Designing a nanobody against a cold-shock domain protein

The surface that this nanobody covers is a patch of beta strands and neighbouring loops on a cold-shock domain (CSD) protein. The strands display a tryptophan, several phenylalanines and a histidine among polar side chains, while the loops add both positive and negative charges. Every structure and effect described here is a prediction, and none rests on a binding measurement.

Target sequence: MADSGTVKWYNATKRFGFITSDKGGEDLFVHTDEIKTNDRTLMEGQRVTFNITQGRKGQQASNVTVVG

Starting nanobody: EVQLVESGGGLVQPGGSLRLSCAASGRLSNYDLIAWYRQAPGKGRELVAGIVLNRFTIYADSVKGRFTISRDNAKNTLYLQMNSLRPEDTAVYYCVASNDLSFLIYDYINEENFYWGQGTLVTVSS

Predicted complex (target, then binder):
């Protein structure tokens, strides 16, 4: 099942952000291409669901969708 | 611009620990990235650990759980605590600072946009 969390920071110009997982642990990097909203934009504090994948730079969030 | 000087490298047995330090001539908090990169013989430079936007830590998968990046703003110094060292950790370790975060998006770095230290050699060998 998908994980849940909260957007900690996002910047569309820089094309990435970080998500805090409800399960705790390290904040998760997310690339803009993994944001599945119409404008590929997140805002700090938004609730999201996502999958966790392993990358060369650590854990990353993929398939990120805004809840609600 | 900033000058970066690494120290703390040396010869250590597998399973051992080392702590690397990086003294900076300018404020490290002025950079969007402060990080450790390493270069093993015959290989390209690769990210080890970084502090992004003064807030977020990142680690290469190969070192996660064994290495810890930290900094001391009062001393303007970046650290890398390396535990459970393995022979494949043998490399020259570089302290870097940059405002170029494109490496998070692309699988390459533009090394000319980074300030690099001279490097400190870590050798893990029986």
């Amino acid at each position: 099942m998908a994980d849940s969390g909260t957007v900690k920071w996002y910047n569309a110009t820089k094309r990435f952000g970080f998500i805090t997982s409800d399960k705790g642990g390290e904040d998760l990097f997310v690339h803009t291409d993994e944001i599945k909203t119409n404008d590929r934009t997140l805002m700090e504090g938004q609730r999201v669901t996502f999958n966790i994948t392993q990358g060369r730079k650590g854990q990353q969030a993929s398939n990120v969708t805004v809840v609600g | 611009e900033v000058q970066l000087v690494e120290s703390g490298g040396g010869l250590v047995q597998p399973g051992g620990s080392l702590r690397l330090s990086c003294a900076a001539s300018g404020r490290l908090s002025n950079y969007d990235l402060i990080a450790w990169y390493r270069q093993a013989p015959g290989k390209g430079r690769e990210l080890v650990a970084g502090i992004v936007l003064n807030r977020f830590t990142i680690y290469a998968d190969s070192v996660k759980g064994r290495f810890t990046i930290s900094r001391d703003n009062a001393k303007n110094t970046l650290y890398l605590q390396m535990n459970s060292l393995r022979p494949e950790d043998t490399a020259v370790y570089y302290c870097v600072a940059s405002n170029d975060l494109s490496f998070l998006i692309y699988d390459y770095i533009n090394e000319e946009n980074f300030y690099w230290g001279q490097g400190t050699l870590v050798t893990v060998s029986s």

Residues are numbered sequentially along each chain, without an antibody numbering scheme. All substitutions are in the binder, whose binding loops are CDR1, CDR2 and CDR3. Each variant is made from the best design so far and compared with it. The starting design cannot be placed reliably on the target, so what its residues touch is unknown.

What happens when L53F, R55L and F56V move an aromatic ring along CDR2 and remove a positive charge? The variant is a poorer predicted binder and is dropped. Its position on the target is also uncertain, so no contact explains the loss.

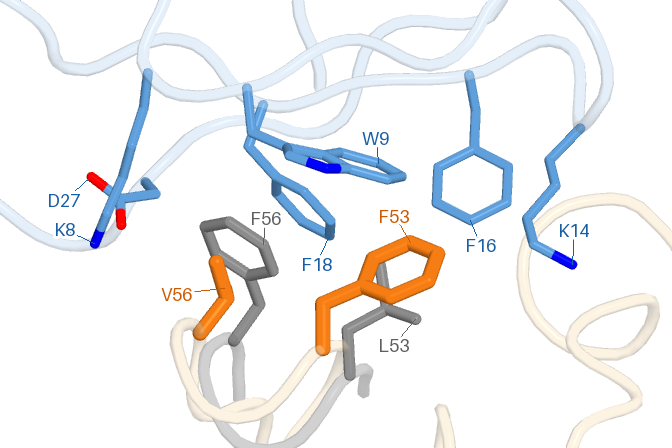
F56V and L53F are shown with old side chains in gray and new ones in orange, near target Trp9, Phe16 and Phe18 in blue. Throughout, dashed lines are the polar contacts of just the one model drawn; the discussion ignores those that don't recur across predictions.

How does the binder fare with F56I in CDR2 and F103L and I105T in CDR3, which remove two rings and add a hydroxyl? These substitutions are predicted to weaken binding. No dependable arrangement emerges, and the loss of hydrophobic surface is only a possible cause.

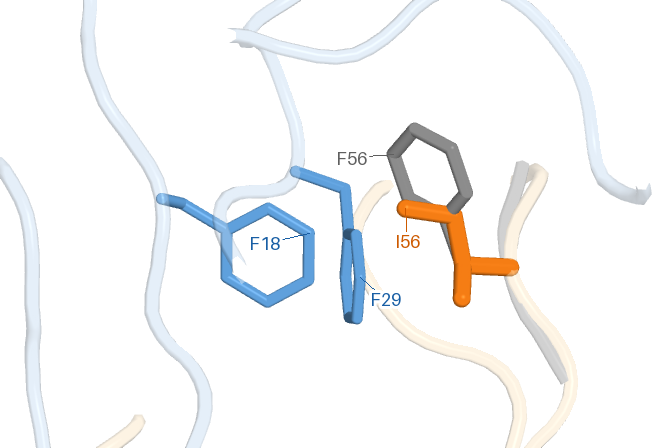
F56I appears beside target Phe18 and Phe29, with the old binder laid onto the new pose.

What if F103L is paired with L104Q, exchanging a CDR3 ring for leucine and making its neighbour polar? The pair is predicted to be damaging. The model again leaves the interface unresolved, and neither substitution can be singled out.

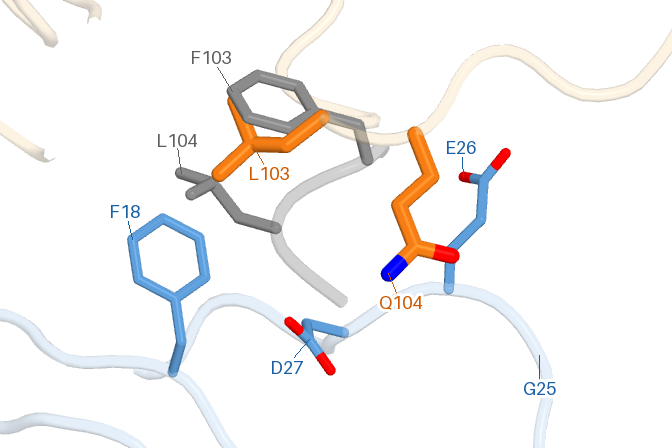
L104Q and F103L are shown near target Phe18, Glu26 and Asp27, with the old binder superimposed on the new pose.

What comes of turning two CDR3 tyrosines into acids with Y106D and Y108E? The change is predicted to be tolerated, with about the same result as the starting design, and is not kept. Whether either acid finds a positive partner is unknown, since the binder's placement remains in doubt.

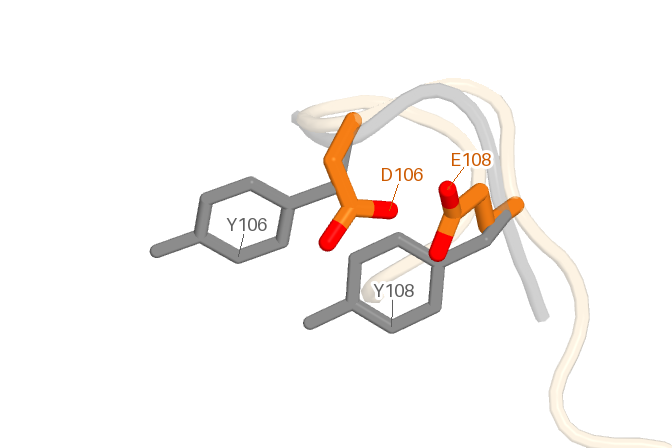
Y106D and Y108E are shown with no target residue close enough to be drawn.

How does CDR2 respond to F56Y and I58L, which add a hydroxyl to a ring and shift a side-chain branch? This variant is expected to be a weaker binder. Both changes are chemically modest, and there are no trustworthy contacts to account for their effect.

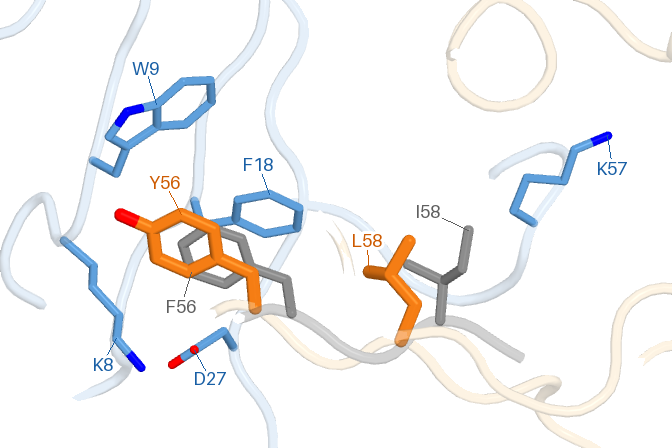
F56Y and I58L appear with target Lys8, Trp9, Phe18, Asp27 and Lys57.

What about F56Y with Y59F, in effect moving a hydroxyl from one CDR2 ring to another? The exchange is predicted to destabilize the complex. With the binding geometry unsettled, the reason stays open.

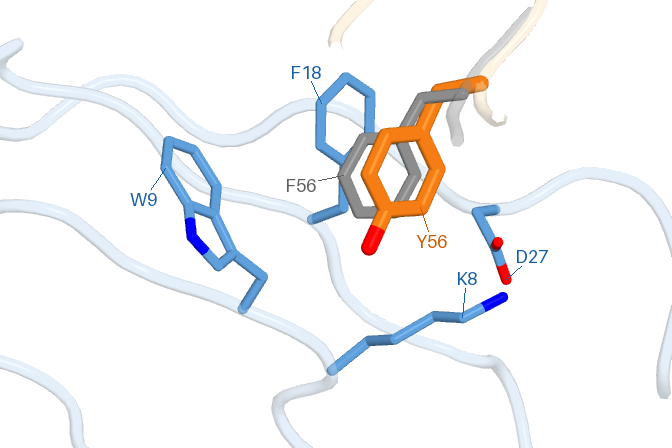
F56Y is shown beside target Lys8, Trp9, Phe18 and Asp27.

What do L53D and Y59W do by bringing an acid and a larger ring into CDR2? They give a poorer predicted binder. An aspartate might sit badly against an aromatic surface, but the modelled placement is too uncertain to support that explanation.

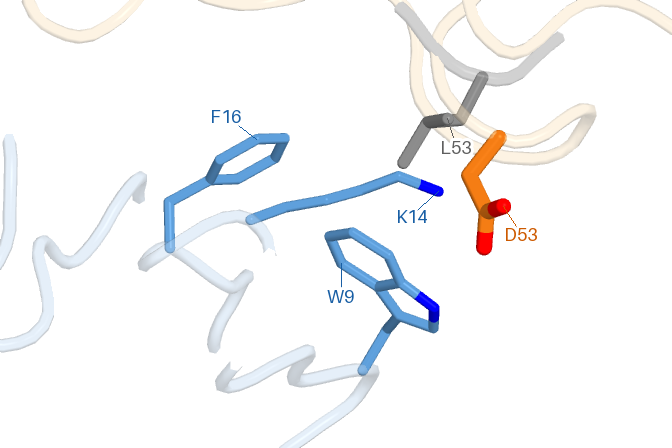
L53D is shown near target Trp9, Lys14 and Phe16.

What follows when F56R in CDR2 and L104T in CDR3 replace hydrophobic side chains with a charged one and a small polar one? Together they are predicted to weaken binding, again with no clear interface to show why. The starting design is still the best design so far.

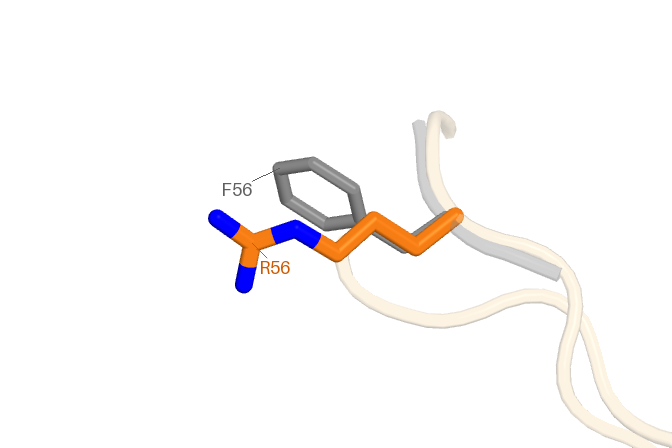
F56R is shown with the old binder laid onto the new pose and no target residue near enough to draw.

What is the effect of T57K, I105V and I109V, which add a positive charge to CDR2 and trim two CDR3 isoleucines? The combination is predicted to be advantageous and becomes the best design so far. The binder now takes up a well-defined position. Its Lys57 lies against target Glu26, its Val105 nestles against target Arg15, Phe16 and His31, and its Val109 makes no lasting contact. Lysine may suit its acidic neighbour, although no salt bridge is seen, and Val105 may fit more easily than isoleucine while staying hydrophobic. All three substitutions are carried forward, with their separate contributions unknown.

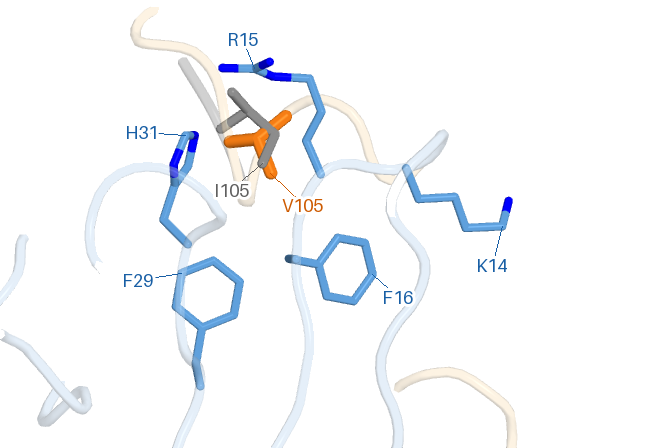
I105V appears among target Lys14, Arg15, Phe16, Phe29 and His31.

What do F56T, K57Y and L101F do to this interface? Beforehand, binder Phe56 rests against target Lys8, Trp9, Phe18 and Asp27, binder Lys57 against target Glu26, and binder Leu101 in CDR3 against target Phe16. The variant is expected to be a much weaker binder and is discarded. Its placement is no longer reliable. Threonine probably cannot fill the space of the Phe56 ring, though either new aromatic side chain could also disturb the fit.

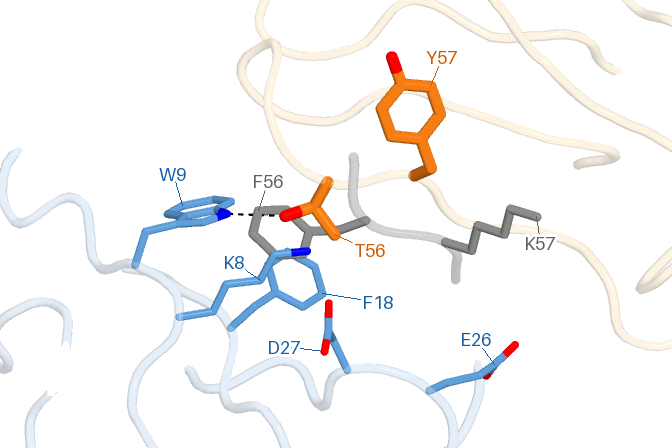
F56T and K57Y are shown with target Lys8, Trp9, Phe18, Glu26 and Asp27.

How do F56Y and Y106D fare together? Binder Phe56 sits against the patch around target Trp9 and Phe18, whereas binder Tyr106 only grazes target Arg15 and Arg56. The pair is predicted to be severely damaging, and the defined binding position is lost. The added hydroxyl may fit poorly at position 56, in keeping with the earlier variants containing F56Y, but the aspartate could share the blame.

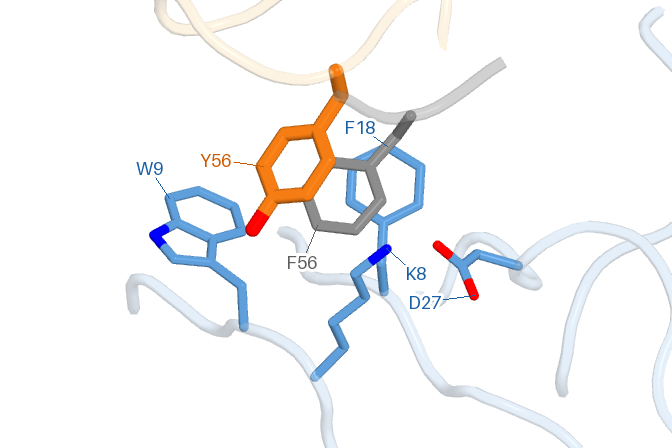
F56Y appears next to target Lys8, Trp9, Phe18 and Asp27.

What changes with R55E and Y59S in CDR2? Binder Arg55 lies near the likewise positive target Lys8, and binder Tyr59 leans on target Glu26. The substitutions are predicted to be tolerated, with essentially no net change, and are not adopted. Binder Glu55 forms a salt bridge with target Lys8, while binder Ser59 merely brushes target Glu26, Lys57 and Gly58. Better charge pairing may be offset by lost packing.

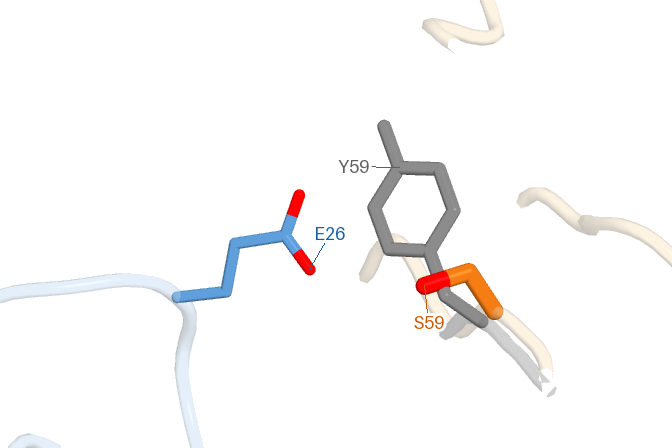
Y59S is shown beside target Glu26.

What results from D32Y in CDR1 and L104I in CDR3? Binder Asp32 has only a glancing contact with target Lys14, while binder Leu104 lies against target Phe16 and Phe29. The result is a poorer predicted binder, whose orientation is uncertain. Isoleucine branches closer to the backbone and may meet those rings less well, although the new tyrosine could be responsible instead.

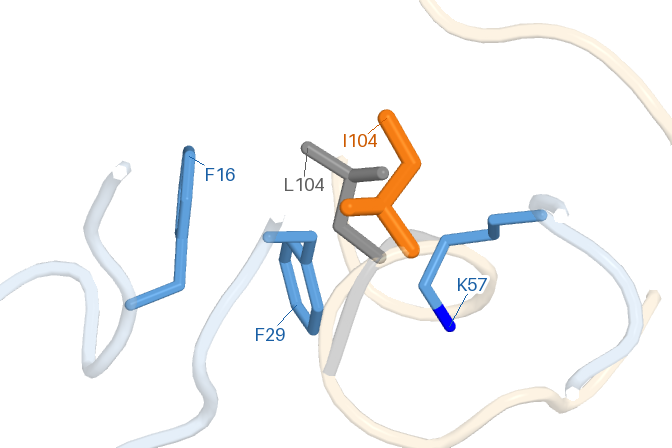
L104I is shown with target Phe16, Phe29 and Lys57.

What if V52S and F56I alter two CDR2 residues that share a partner? Binder Val52 and Phe56 both touch target Phe18, and the binder's ring also reaches target Lys8, Trp9 and Asp27. This pair is predicted to destabilize the complex greatly, leaving no dependable placement. Shrinking both side chains, and making one polar, plausibly strips the hydrophobic cover from target Phe18.

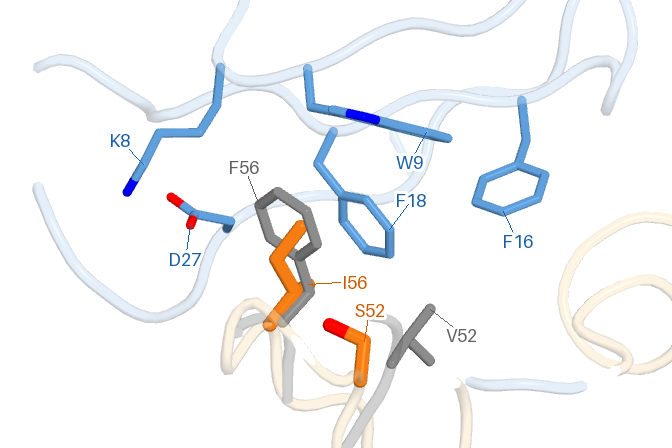
F56I and V52S appear near target Trp9, Phe16 and Phe18, with the variant laid onto the earlier design's pose.

What happens when K57T restores the original CDR2 threonine and N113Y adds a ring to CDR3? Binder Lys57 contacts target Glu26, and binder Asn113 has no consistent partner on the target. The changes are predicted to weaken binding, and the binder's position becomes unclear. That fits a useful role for the lysine, though N113Y might instead affect the shape of CDR3.

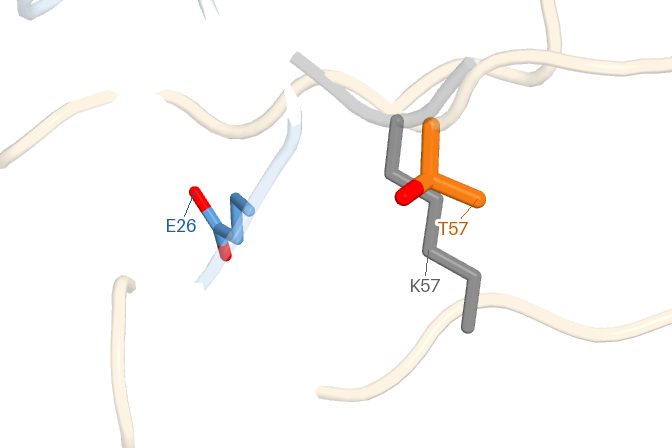
K57T is shown next to target Glu26.

How does the interface take R55W, I58F and L101V? Binder Arg55 is close to the like charge of target Lys8, while binder Ile58 and Leu101 touch target Phe18 and Phe16, respectively. The variant is expected to be a weaker binder, so the best design so far is unchanged. Its contacts cannot be assigned reliably. Any relief of charge repulsion may be outweighed by side chains of unsuitable size around the target's rings.

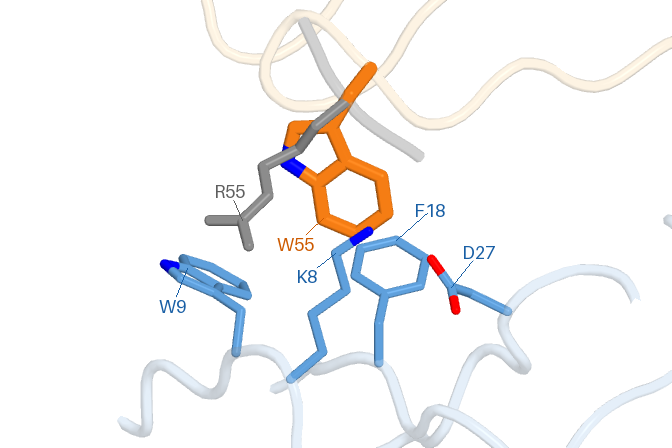
R55W appears with target Lys8, Trp9, Phe18 and Asp27.

What is the effect of Y59R in CDR2 and Y106E in CDR3? Binder Tyr59 rests on target Glu26, and binder Tyr106 makes only light contact with target Arg15 and Arg56. The pair is predicted to strengthen binding, and both are carried into the new best design so far. Binder Arg59 keeps the packing against target Glu26 and adds a salt bridge to it. Binder Glu106 forms a salt bridge with target Arg15 and a backbone hydrogen bond with target Arg56. Elsewhere, the binder's framework residue Asp61 meets target Gln54, while binder Asp107 loses its salt bridge to target Arg56. Matching opposite charges is the likely benefit. Glutamate reaches farther than the aspartate tried at position 106, but different accompanying substitutions prevent a direct comparison.

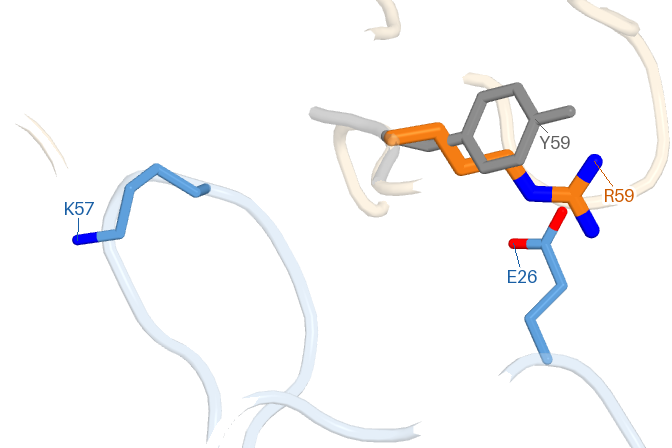
Y59R is shown with target Glu26 and Lys57.

What comes of N54G in CDR2 and L104W in CDR3? Binder Asn54 has no persistent target contact, and binder Leu104 at this stage touches target Phe16, Phe29 and Lys57. The variant is a far better predicted binder, and both substitutions are kept. Binder Trp104 lies against target Phe29 and Lys57, no longer touching Phe16, and binder Trp104 and Val105 each gain a backbone hydrogen bond with target Lys57. Binder Glu106 now touches and hydrogen-bonds to target His31, while binder Val105 leaves that histidine and binder Phe103 leaves target Lys57. The large indole ring may settle CDR3 into a position better suited to hydrogen bonding. Binder Gly54 still has no steady partner, but it could help CDR2 turn, so the gain cannot be assigned to tryptophan alone.

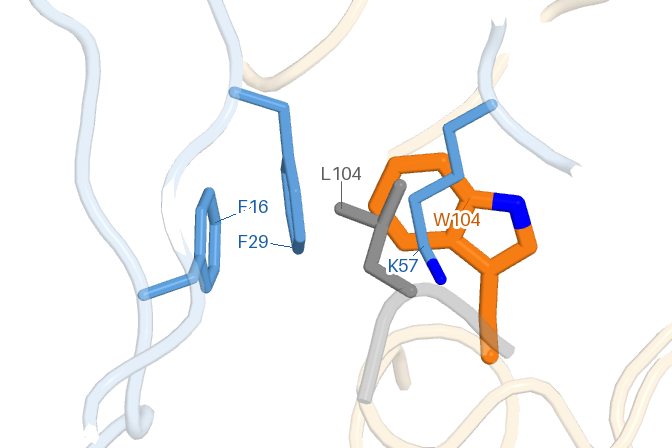
L104W is shown beside target Phe16, Phe29 and Lys57.

The best design overall carries N54G, T57K, Y59R, L104W, I105V, Y106E and I109V. Its interface is confidently modelled, and it is expected to be a much stronger binder than the starting design.

Final nanobody: EVQLVESGGGLVQPGGSLRLSCAASGRLSNYDLIAWYRQAPGKGRELVAGIVLGRFKIRADSVKGRFTISRDNAKNTLYLQMNSLRPEDTAVYYCVASNDLSFWVEDYVNEENFYWGQGTLVTVSS

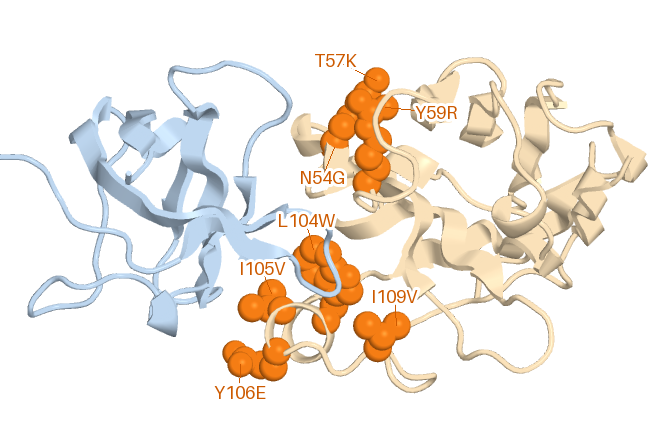
The whole final complex is shown with the target in pale blue, the binder in pale orange and side chains that differ from the start as orange spheres.

What does this target want from a binder? The predictions favor hydrophobic cover over its aromatic strands. In CDR2, binder Val52, Leu53, Phe56 and Ile58 together cover target Trp9, Phe16 and Phe18. In CDR3, the aliphatic Leu101 and Val105 meet target Phe16, and the large Trp104 spans target Phe29 and Lys57. That target lysine is also held by backbone hydrogen bonds with binder positions 104 and 105, a salt bridge with binder Asp107 and packing from the binder's framework Leu47.

Around this core, the predictions favor complementary charges: arginine at binder position 59 for target Glu26, and glutamate at binder position 106 for target Arg15 and His31. Binder Lys57 may also be worth retaining, although it is not among the final contacts.

They disfavor replacing binder Phe56, since every variant that does so is a poorer predicted binder, even with tyrosine. The same holds for variants with serine at binder position 52, aspartate or phenylalanine at 53, a resized or reshaped side chain at 58 or 101, or glutamine, threonine or isoleucine at 104. Because every substitution comes with others, these preferences remain inferences from predicted combinations.